# Designing a minibinder against a PTS EIIB domain

The target was a PTS EIIB type-3 domain-containing protein from Bacillota. EIIB domains relay phosphate in bacterial sugar uptake.

Target sequence: MIKILLCCGGGFSSSFVAERMKKEIQNLGMEDDVMIEFSPFSIAKNRFLEFDIVVCCPHLNIYVKQLVEKEDIPIPIYVLPPRMYGNMEIKEIYQDACDLIQMFQETHQNPVHFPHEDNVLRITRQCAYRHQ

The binder was a helical protein of 82 residues.

Starting sequence: GMSRREVGRELVRILRRMARSRSRREKRRLMREAARLIRRAGLRSEQEVVLVVIDYLEEQGASDREKAAALDQLFLVLDSMQ

This is the structural model for those sequences.
Amino acid sequence: MIKILLCCGGGFSSSFVAERMKKEIQNLGMEDDVMIEFSPFSIAKNRFLEFDIVVCCPHLNIYVKQLVEKEDIPIPIYVLPPRMYGNMEIKEIYQDACDLIQMFQETHQNPVHFPHEDNVLRITRQCAYRHQ
Amino acid sequence: GMSRREVGRELVRILRRMARSRSRREKRRLMREAARLIRRAGLRSEQEVVLVVIDYLEEQGASDREKAAALDQLFLVLDSMQ
């Protein structure tokens, strides 16, 4: 089972998306594969060790960079491409999470990113990187 | 009510003006205008707003640089709506 901490800016209807994603996990039969929890980024660090990966909304990019510059964070942190964030499809995020956890074990670099993940790929990508 | 496409058009118009603005006062006014539009449009989530903007930009054939600039402004708006 992969445990994902989803961090967004909070507020604006994020609980609706959380409930929908949890129902998707059930509908896809993925209860043994993945679990998700949402947290505001400002308090998420206290819970990082409970999870395998932190997945952040795009507007947290600068805050993530600031955090990893100041501290040695023991789990991968990934900032979602805008279309991936707009879709919030658990199957796609799960597949990215699996690949990113492995990459972090090999590189120990944070925030973790896929090869050649420049602005063009980030703007256009709407499915898991393995499907590119 | 405005259609999804009309919301996208008006949002992108505001975001492009924000990207070009040299005035902090004007940018803050434009951010408030964008936030008001989002609320009045009745969009259910930040995710839906992001898709509305991206879909419109792609319909227009916007370059990747133009899309990135507009999305940067959109995320400033969304962050302000906490």

The site comprised the target's Gly9–Gly10 loop, helical residues around Ser13, Pro58 and His59, the stretch from Pro82 to Met88, and the region near Leu121. The binder faced it mainly with helices 3 and 4.

All structures and binding effects described here were computed, and none was measured. Each mutant was built from and compared with the parent sequence, meaning the best design up to that point.

## D55W/A68V/Q82H

In the binder, Asp55 formed a salt bridge with target Arg83, Ala68 grazed target Ile123, and Gln82 lay against target Gly10. The predicted binding outcome for D55W/A68V/Q82H, relative to the parent sequence, was a large loss.

The mutant could not be placed reliably on the target. Tryptophan cannot supply the negative charge of a salt bridge, a plausible cause, although any of the three changes could have contributed.

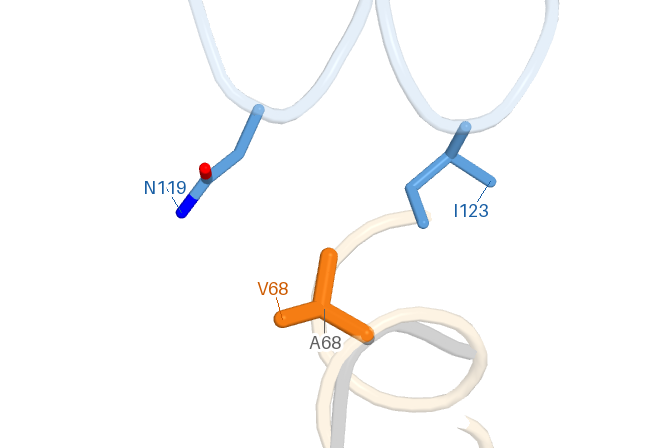
A68V laid onto the parent's pose near target Asn119 and Ile123, with the old side chain gray, the new one orange and target residues blue. Each close-up shows one of several predicted models, with close polar atoms joined by dashes; the text counts only contacts that most of the models share.

## L51A

Binder Leu51, on helix 3, rested against target Gly86. With L51A, the binder was predicted to bind worse.

Ala51 still touched Gly86, but binder Lys67 lost contact with target Ile123. Glycine has no side chain and leaves its backbone open to a neighbor, and leucine probably covered that surface more fully than alanine could.

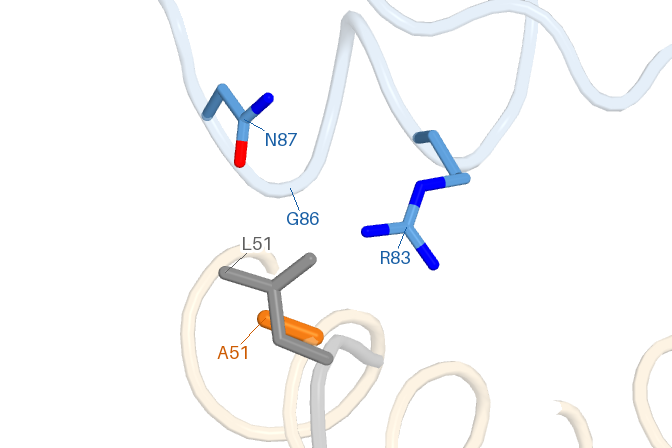
L51A beside target Arg83, Gly86 and Asn87.

## E46I/Q47H/F75Q

Binder Glu46 and Gln47 both hydrogen-bonded to target Tyr85. Glu46 also touched target Phe12, and Gln47 target Val17, Gly86 and Met88. Binder Phe75 lay against target Pro58, His59 and Pro82. According to the model, E46I/Q47H/F75Q likely diminished binding greatly.

No dependable complex emerged. The changes altered both hydrogen-bonding partners of Tyr85 and replaced an aromatic ring with a polar amide, so their effects could not be separated.

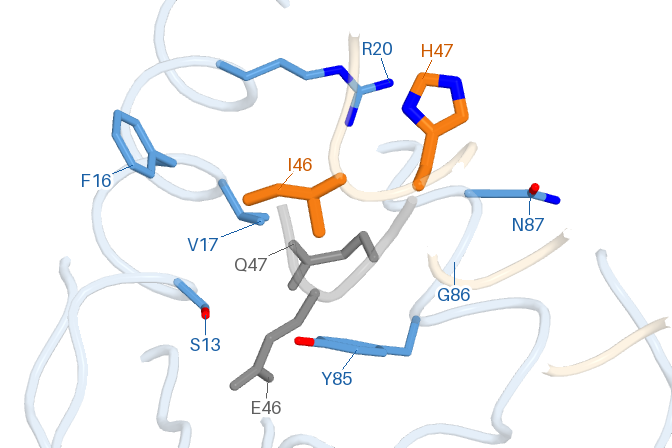
Q47H and E46I near target Ser13, Val17, Tyr85 and Gly86.

## R44D/Q47M/K67A

Binder Arg44, in a loop, made a backbone hydrogen bond to target Ser13 and touched target Phe16. Binder Gln47 hydrogen-bonded to target Tyr85, and binder Lys67 met target Ile123. In mutant R44D/Q47M/K67A, predicted binding was diminished.

Asp44 made no lasting contact, while Ala67 still reached Ile123. Met47 kept glutamine's neighbors but lacked its hydrogen bond. Methionine apparently matched the space without matching the chemistry, though the lost loop contacts may have mattered as much.

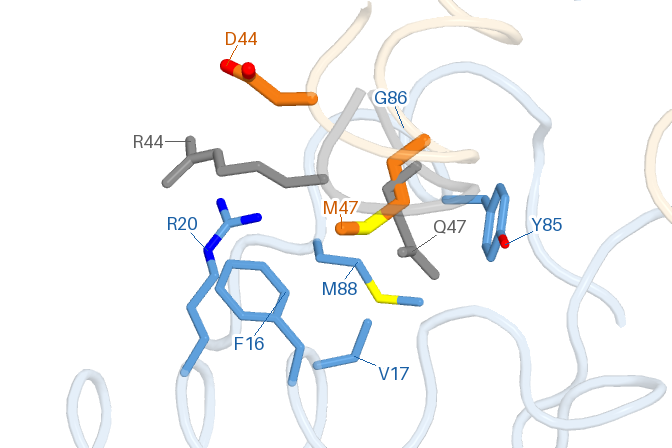
Q47M and R44D near target Phe16, Val17, Tyr85 and Met88.

## Q47L/I54A/K67I

Binder Gln47 bonded to target Tyr85, Ile54 leaned on target Pro82 and Arg83, and Lys67 touched target Ile123. Q47L/I54A/K67I amounted to a major downgrade in predicted binding.

The model found no convincing arrangement for the pair. Leucine cannot hydrogen-bond through its side chain, and alanine offers little surface to a proline ring, so either change may have weakened the hold of helix 3.

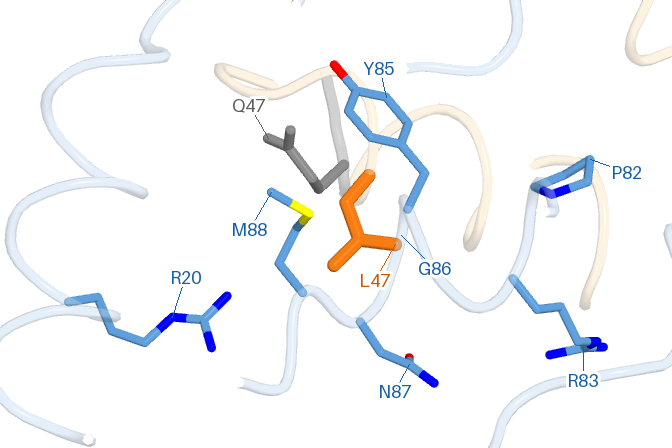
Q47L laid onto the parent's pose near target Tyr85, Gly86 and Met88.

## E46M/L51M/D55H

Along binder helix 3, Glu46 hydrogen-bonded to target Tyr85, Leu51 covered target Gly86, and Asp55 paired with target Arg83. Adding E46M/L51M/D55H was expected to make binding much weaker.

Met51 preserved the Gly86 contact, but Met46 touched only target Phe12 and His55 had no steady partner. Binder Ile38 also lost Phe12. Removing both carboxylates, and their polar bonds with them, was the likeliest explanation.

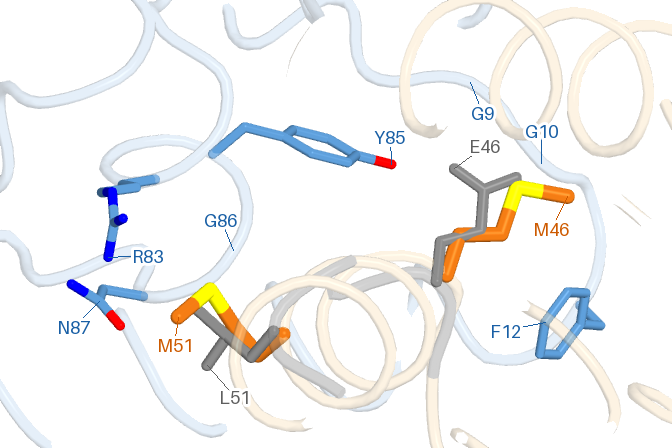
E46M and L51M near target Phe12, Arg83, Tyr85 and Gly86.

## S45T

Binder Ser45, in the loop before helix 3, only brushed target Phe12, Ser13 and Val17. Against the parent sequence, the computed outcome for S45T was a gain.

Thr45 settled against Ser13. Threonine keeps serine's hydroxyl and adds a methyl group, which probably turned a glancing contact into a firmer one. S45T was carried forward into the parent sequence.

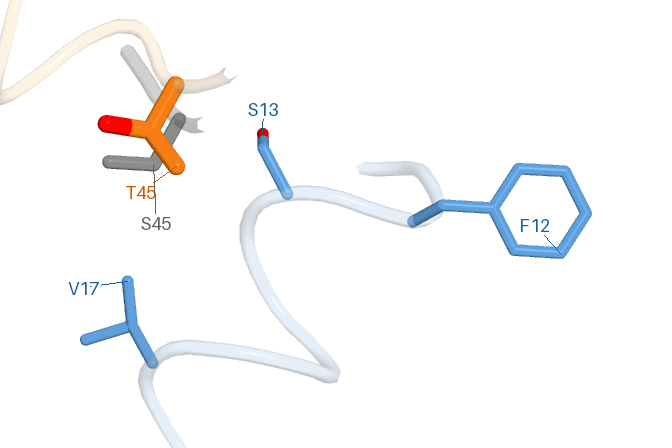
S45T beside target Phe12, Ser13 and Val17.

## Q47Y/D55A/K67L

Binder Gln47 still bonded to target Tyr85 and Asp55 to target Arg83, while Lys67 now just skimmed target Thr124. Once Q47Y/D55A/K67L was made, the binder was predicted to bind far worse.

Its position on the target became uncertain. Alanine ruled out the salt bridge at position 55, and tyrosine may have been too bulky for glutamine's place, but neither effect was isolated.

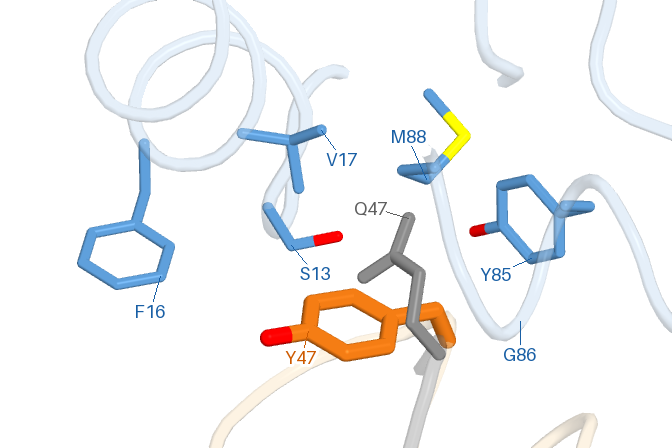
Q47Y near target Val17, Tyr85, Gly86 and Met88.

## F75Y

Binder Phe75, on helix 4, lay against target Pro58 and His59. The model indicated that F75Y likely reduced binding sharply.

Tyr75 retained His59 but lost Pro58. The residues differ only by a hydroxyl, which suggested that this spot poorly accommodated extra length or polarity at the tip of the ring.

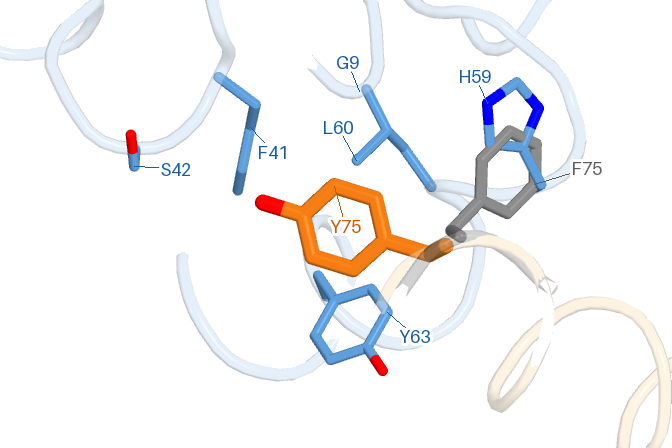
F75Y near target Phe41, His59, Leu60 and Tyr63, with the parent laid onto the mutant's pose.

## E46D/L51Y/D72N

Binder Glu46 hydrogen-bonded to target Tyr85, Leu51 sat over target Gly86, and Asp72 lightly touched target Leu121. Mutant E46D/L51Y/D72N showed greatly diminished binding in the prediction.

No trustworthy binding mode was found. Aspartate keeps glutamate's charge but is one methylene shorter and may have fallen short of Tyr85. Tyrosine could equally have crowded the backbone at Gly86.

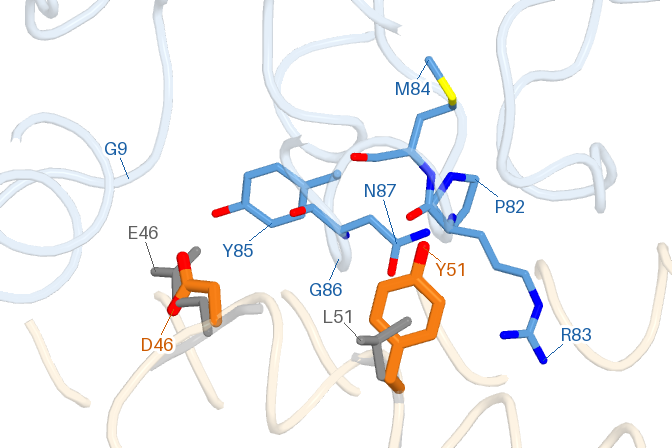
L51Y and E46D laid onto the parent's pose near target Arg83, Tyr85 and Gly86.

## V50F/E58R/A68M

Binder Val50 nestled against target Pro82 and Tyr85, Glu58 formed a salt bridge with target Arg83, and Ala68 touched target Leu121. V50F/E58R/A68M was modelled as a severe downgrade to binding.

The binder shifted. Phe50 additionally reached target Pro58 and His59, and Met68 reached target Asn61 and Ile62. Arg58 hydrogen-bonded to the target backbone at Leu121 and Ile123 but brought a positive charge close to Arg83. Binder Glu46 gained contacts with target Cys8, Gly9 and Ser13 while no longer resting on Tyr85, and binder Ile54 left Pro82 and Arg83. Charge repulsion and displacement by the larger side chains probably outweighed the new contacts.

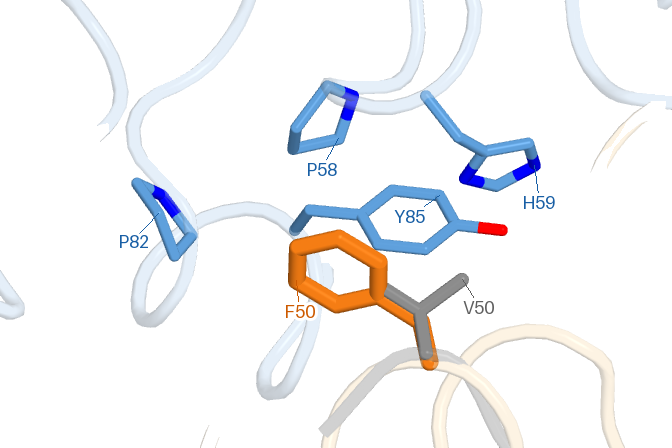
V50F among target Pro58, His59, Pro82 and Tyr85, with the parent laid onto the mutant's pose.

## Q47T

Binder Gln47 hydrogen-bonded to target Tyr85 and lay against target Gly86 and Met88. Introducing Q47T was predicted to weaken binding greatly.

The complex could no longer be modelled with confidence, and here a single change was responsible. Threonine is polar but short and branched. Considered alongside the earlier changes at this position, the result suggested a need for both glutamine's reach and its amide.

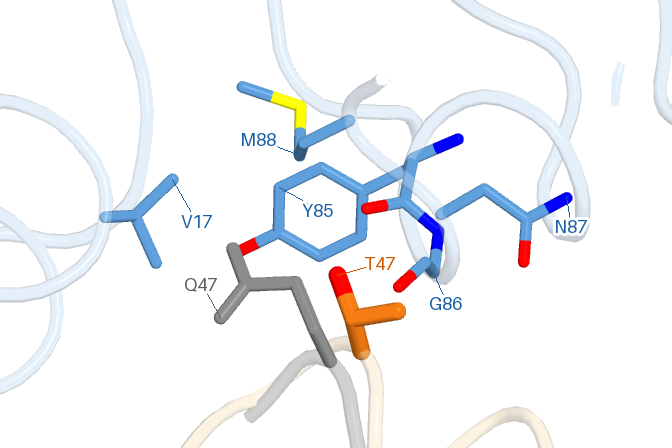
Q47T laid onto the parent's pose near target Val17, Tyr85, Gly86 and Met88.

## V50I/I54L/L78F

Binder Val50 touched target Pro82 and Tyr85, Ile54 touched target Pro82 and Arg83, and Leu78 had no consistent target contact. Compared with the parent sequence, the predicted result of V50I/I54L/L78F was a gain.

Ile50 kept valine's partners. Leu54 gave up Pro82 but stayed against Arg83 and gained a backbone hydrogen bond to it, while Phe78 made no steady contact. Elsewhere, binder Glu46 gained a hydrogen bond to target His59, keeping its bond to Tyr85 though no longer resting against it. Binder Leu51 reached Arg83, and binder Arg65 met target Arg122. Modest reshaping of the aliphatic side chains may have seated helix 3 better, but no single change could be credited. All three entered the parent sequence.

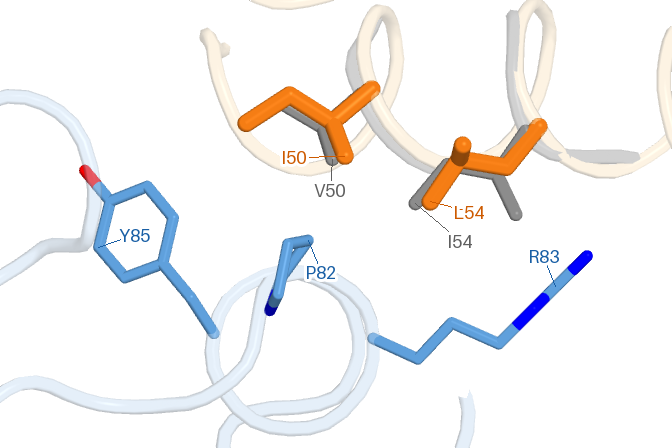
V50I and I54L beside target Pro82, Arg83 and Tyr85.

## L51E/L71M/Q82N

Binder Leu51 now contacted target Arg83 and Gly86, Leu71 met target Pro82, and Gln82 grazed target Gly9 and Gly10. With L51E/L71M/Q82N, the binder was expected to bind much worse.

The prediction gave no reliable placement. A glutamate near Arg83 might seem attractive, but it would replace a nonpolar cover over Gly86 and add charge near binder Asp55. The other two changes left this explanation tentative.

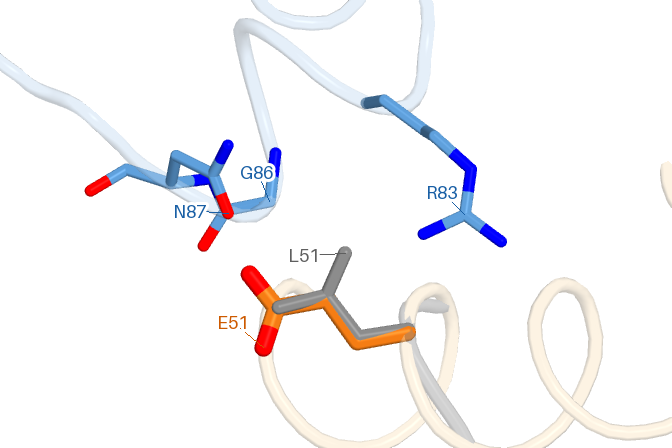
L51E laid onto the parent's pose near target Arg83, Gly86 and Asn87.

## F75Y

In the updated parent sequence, binder Phe75 touched target Leu121 as well as Pro58 and His59. By the model's account, F75Y likely diminished binding greatly in this background.

Tyr75 kept Pro58 and His59 but lost Leu121, and the hydrogen bond from binder Glu46 to His59 disappeared. The contacts lost differed between the two backgrounds, but both results were consistent with a snug site suited to an unsubstituted ring.

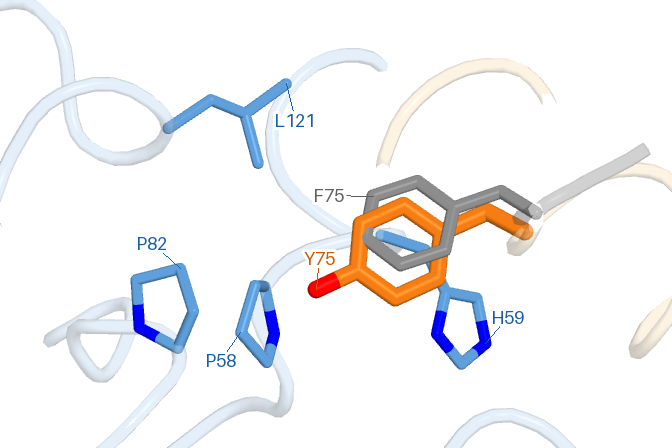
F75Y among target Pro58, His59, Pro82 and Leu121.

## E46M

Binder Glu46 hydrogen-bonded to both target His59 and Tyr85. In mutant E46M, computed binding was strongly diminished.

Met46 lay against target Gly11, Phe12 and Tyr85 but formed neither bond. Binder Arg44 and Thr45 gained contacts with target Phe16 and Val17, respectively, while binder Leu51 lost target Arg83 and binder Asp64 moved from target Arg122 to Ile123. Nonpolar contact apparently could not substitute for a well-placed carboxylate, in keeping with the earlier changes at this position.

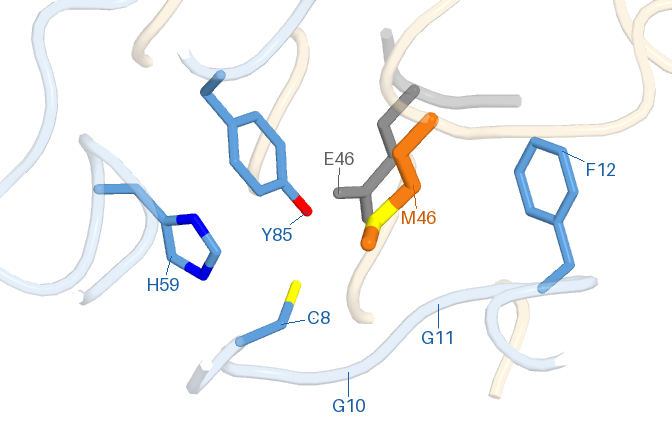
E46M near target Gly11, Phe12, His59 and Tyr85.

## The resulting design and the target's preferences

The best design carried S45T/V50I/I54L/L78F. It had a confidently modelled interface and was predicted to bind far better than the starting sequence.

Final sequence: GMSRREVGRELVRILRRMARSRSRREKRRLMREAARLIRRAGLRTEQEVILVVLDYLEEQGASDREKAAALDQLFLVFDSMQ

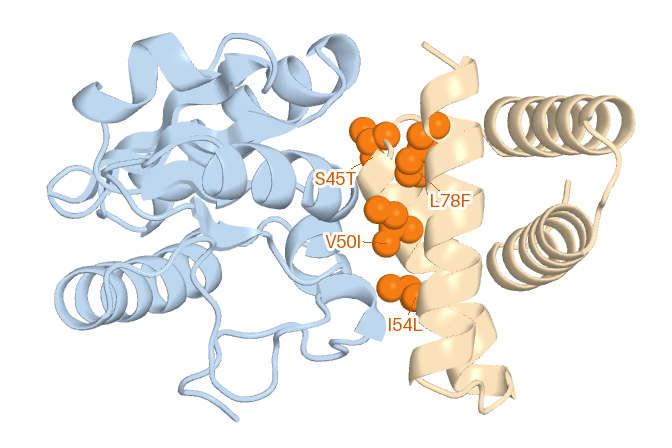
The whole final complex, with the target pale blue, the binder pale orange and side chains that differ from the start as orange spheres.

The predictions favored long polar side chains at the start of binder helix 3: Glu46 bonding to target His59 and Tyr85, and Gln47 bonding to Tyr85 beside Gly86 and Met88. They also favored binder Asp55 and Glu58 opposite target Arg83, although those acids were changed only in combination with other residues.

Between these polar anchors, the predictions favored medium-sized aliphatic residues, with binder Ile50 against target Pro82 and Tyr85, Leu51 over Gly86, and Leu54 beside Arg83. Binder Thr45 suited target Ser13. On helix 4, Phe75 was preferred against target Pro58, His59 and Leu121, flanked by binder Leu71 on Pro82 and Ala68 on Leu121.

The clearest changes to avoid, each predicted to weaken binding on its own, were methionine at binder position 46, threonine at 47, alanine at 51 and tyrosine at 75. Less directly, the predictions disfavored aromatic bulk at 50 and 51, charge at 51, and a neutral or positive residue in place of either acid facing target Arg83.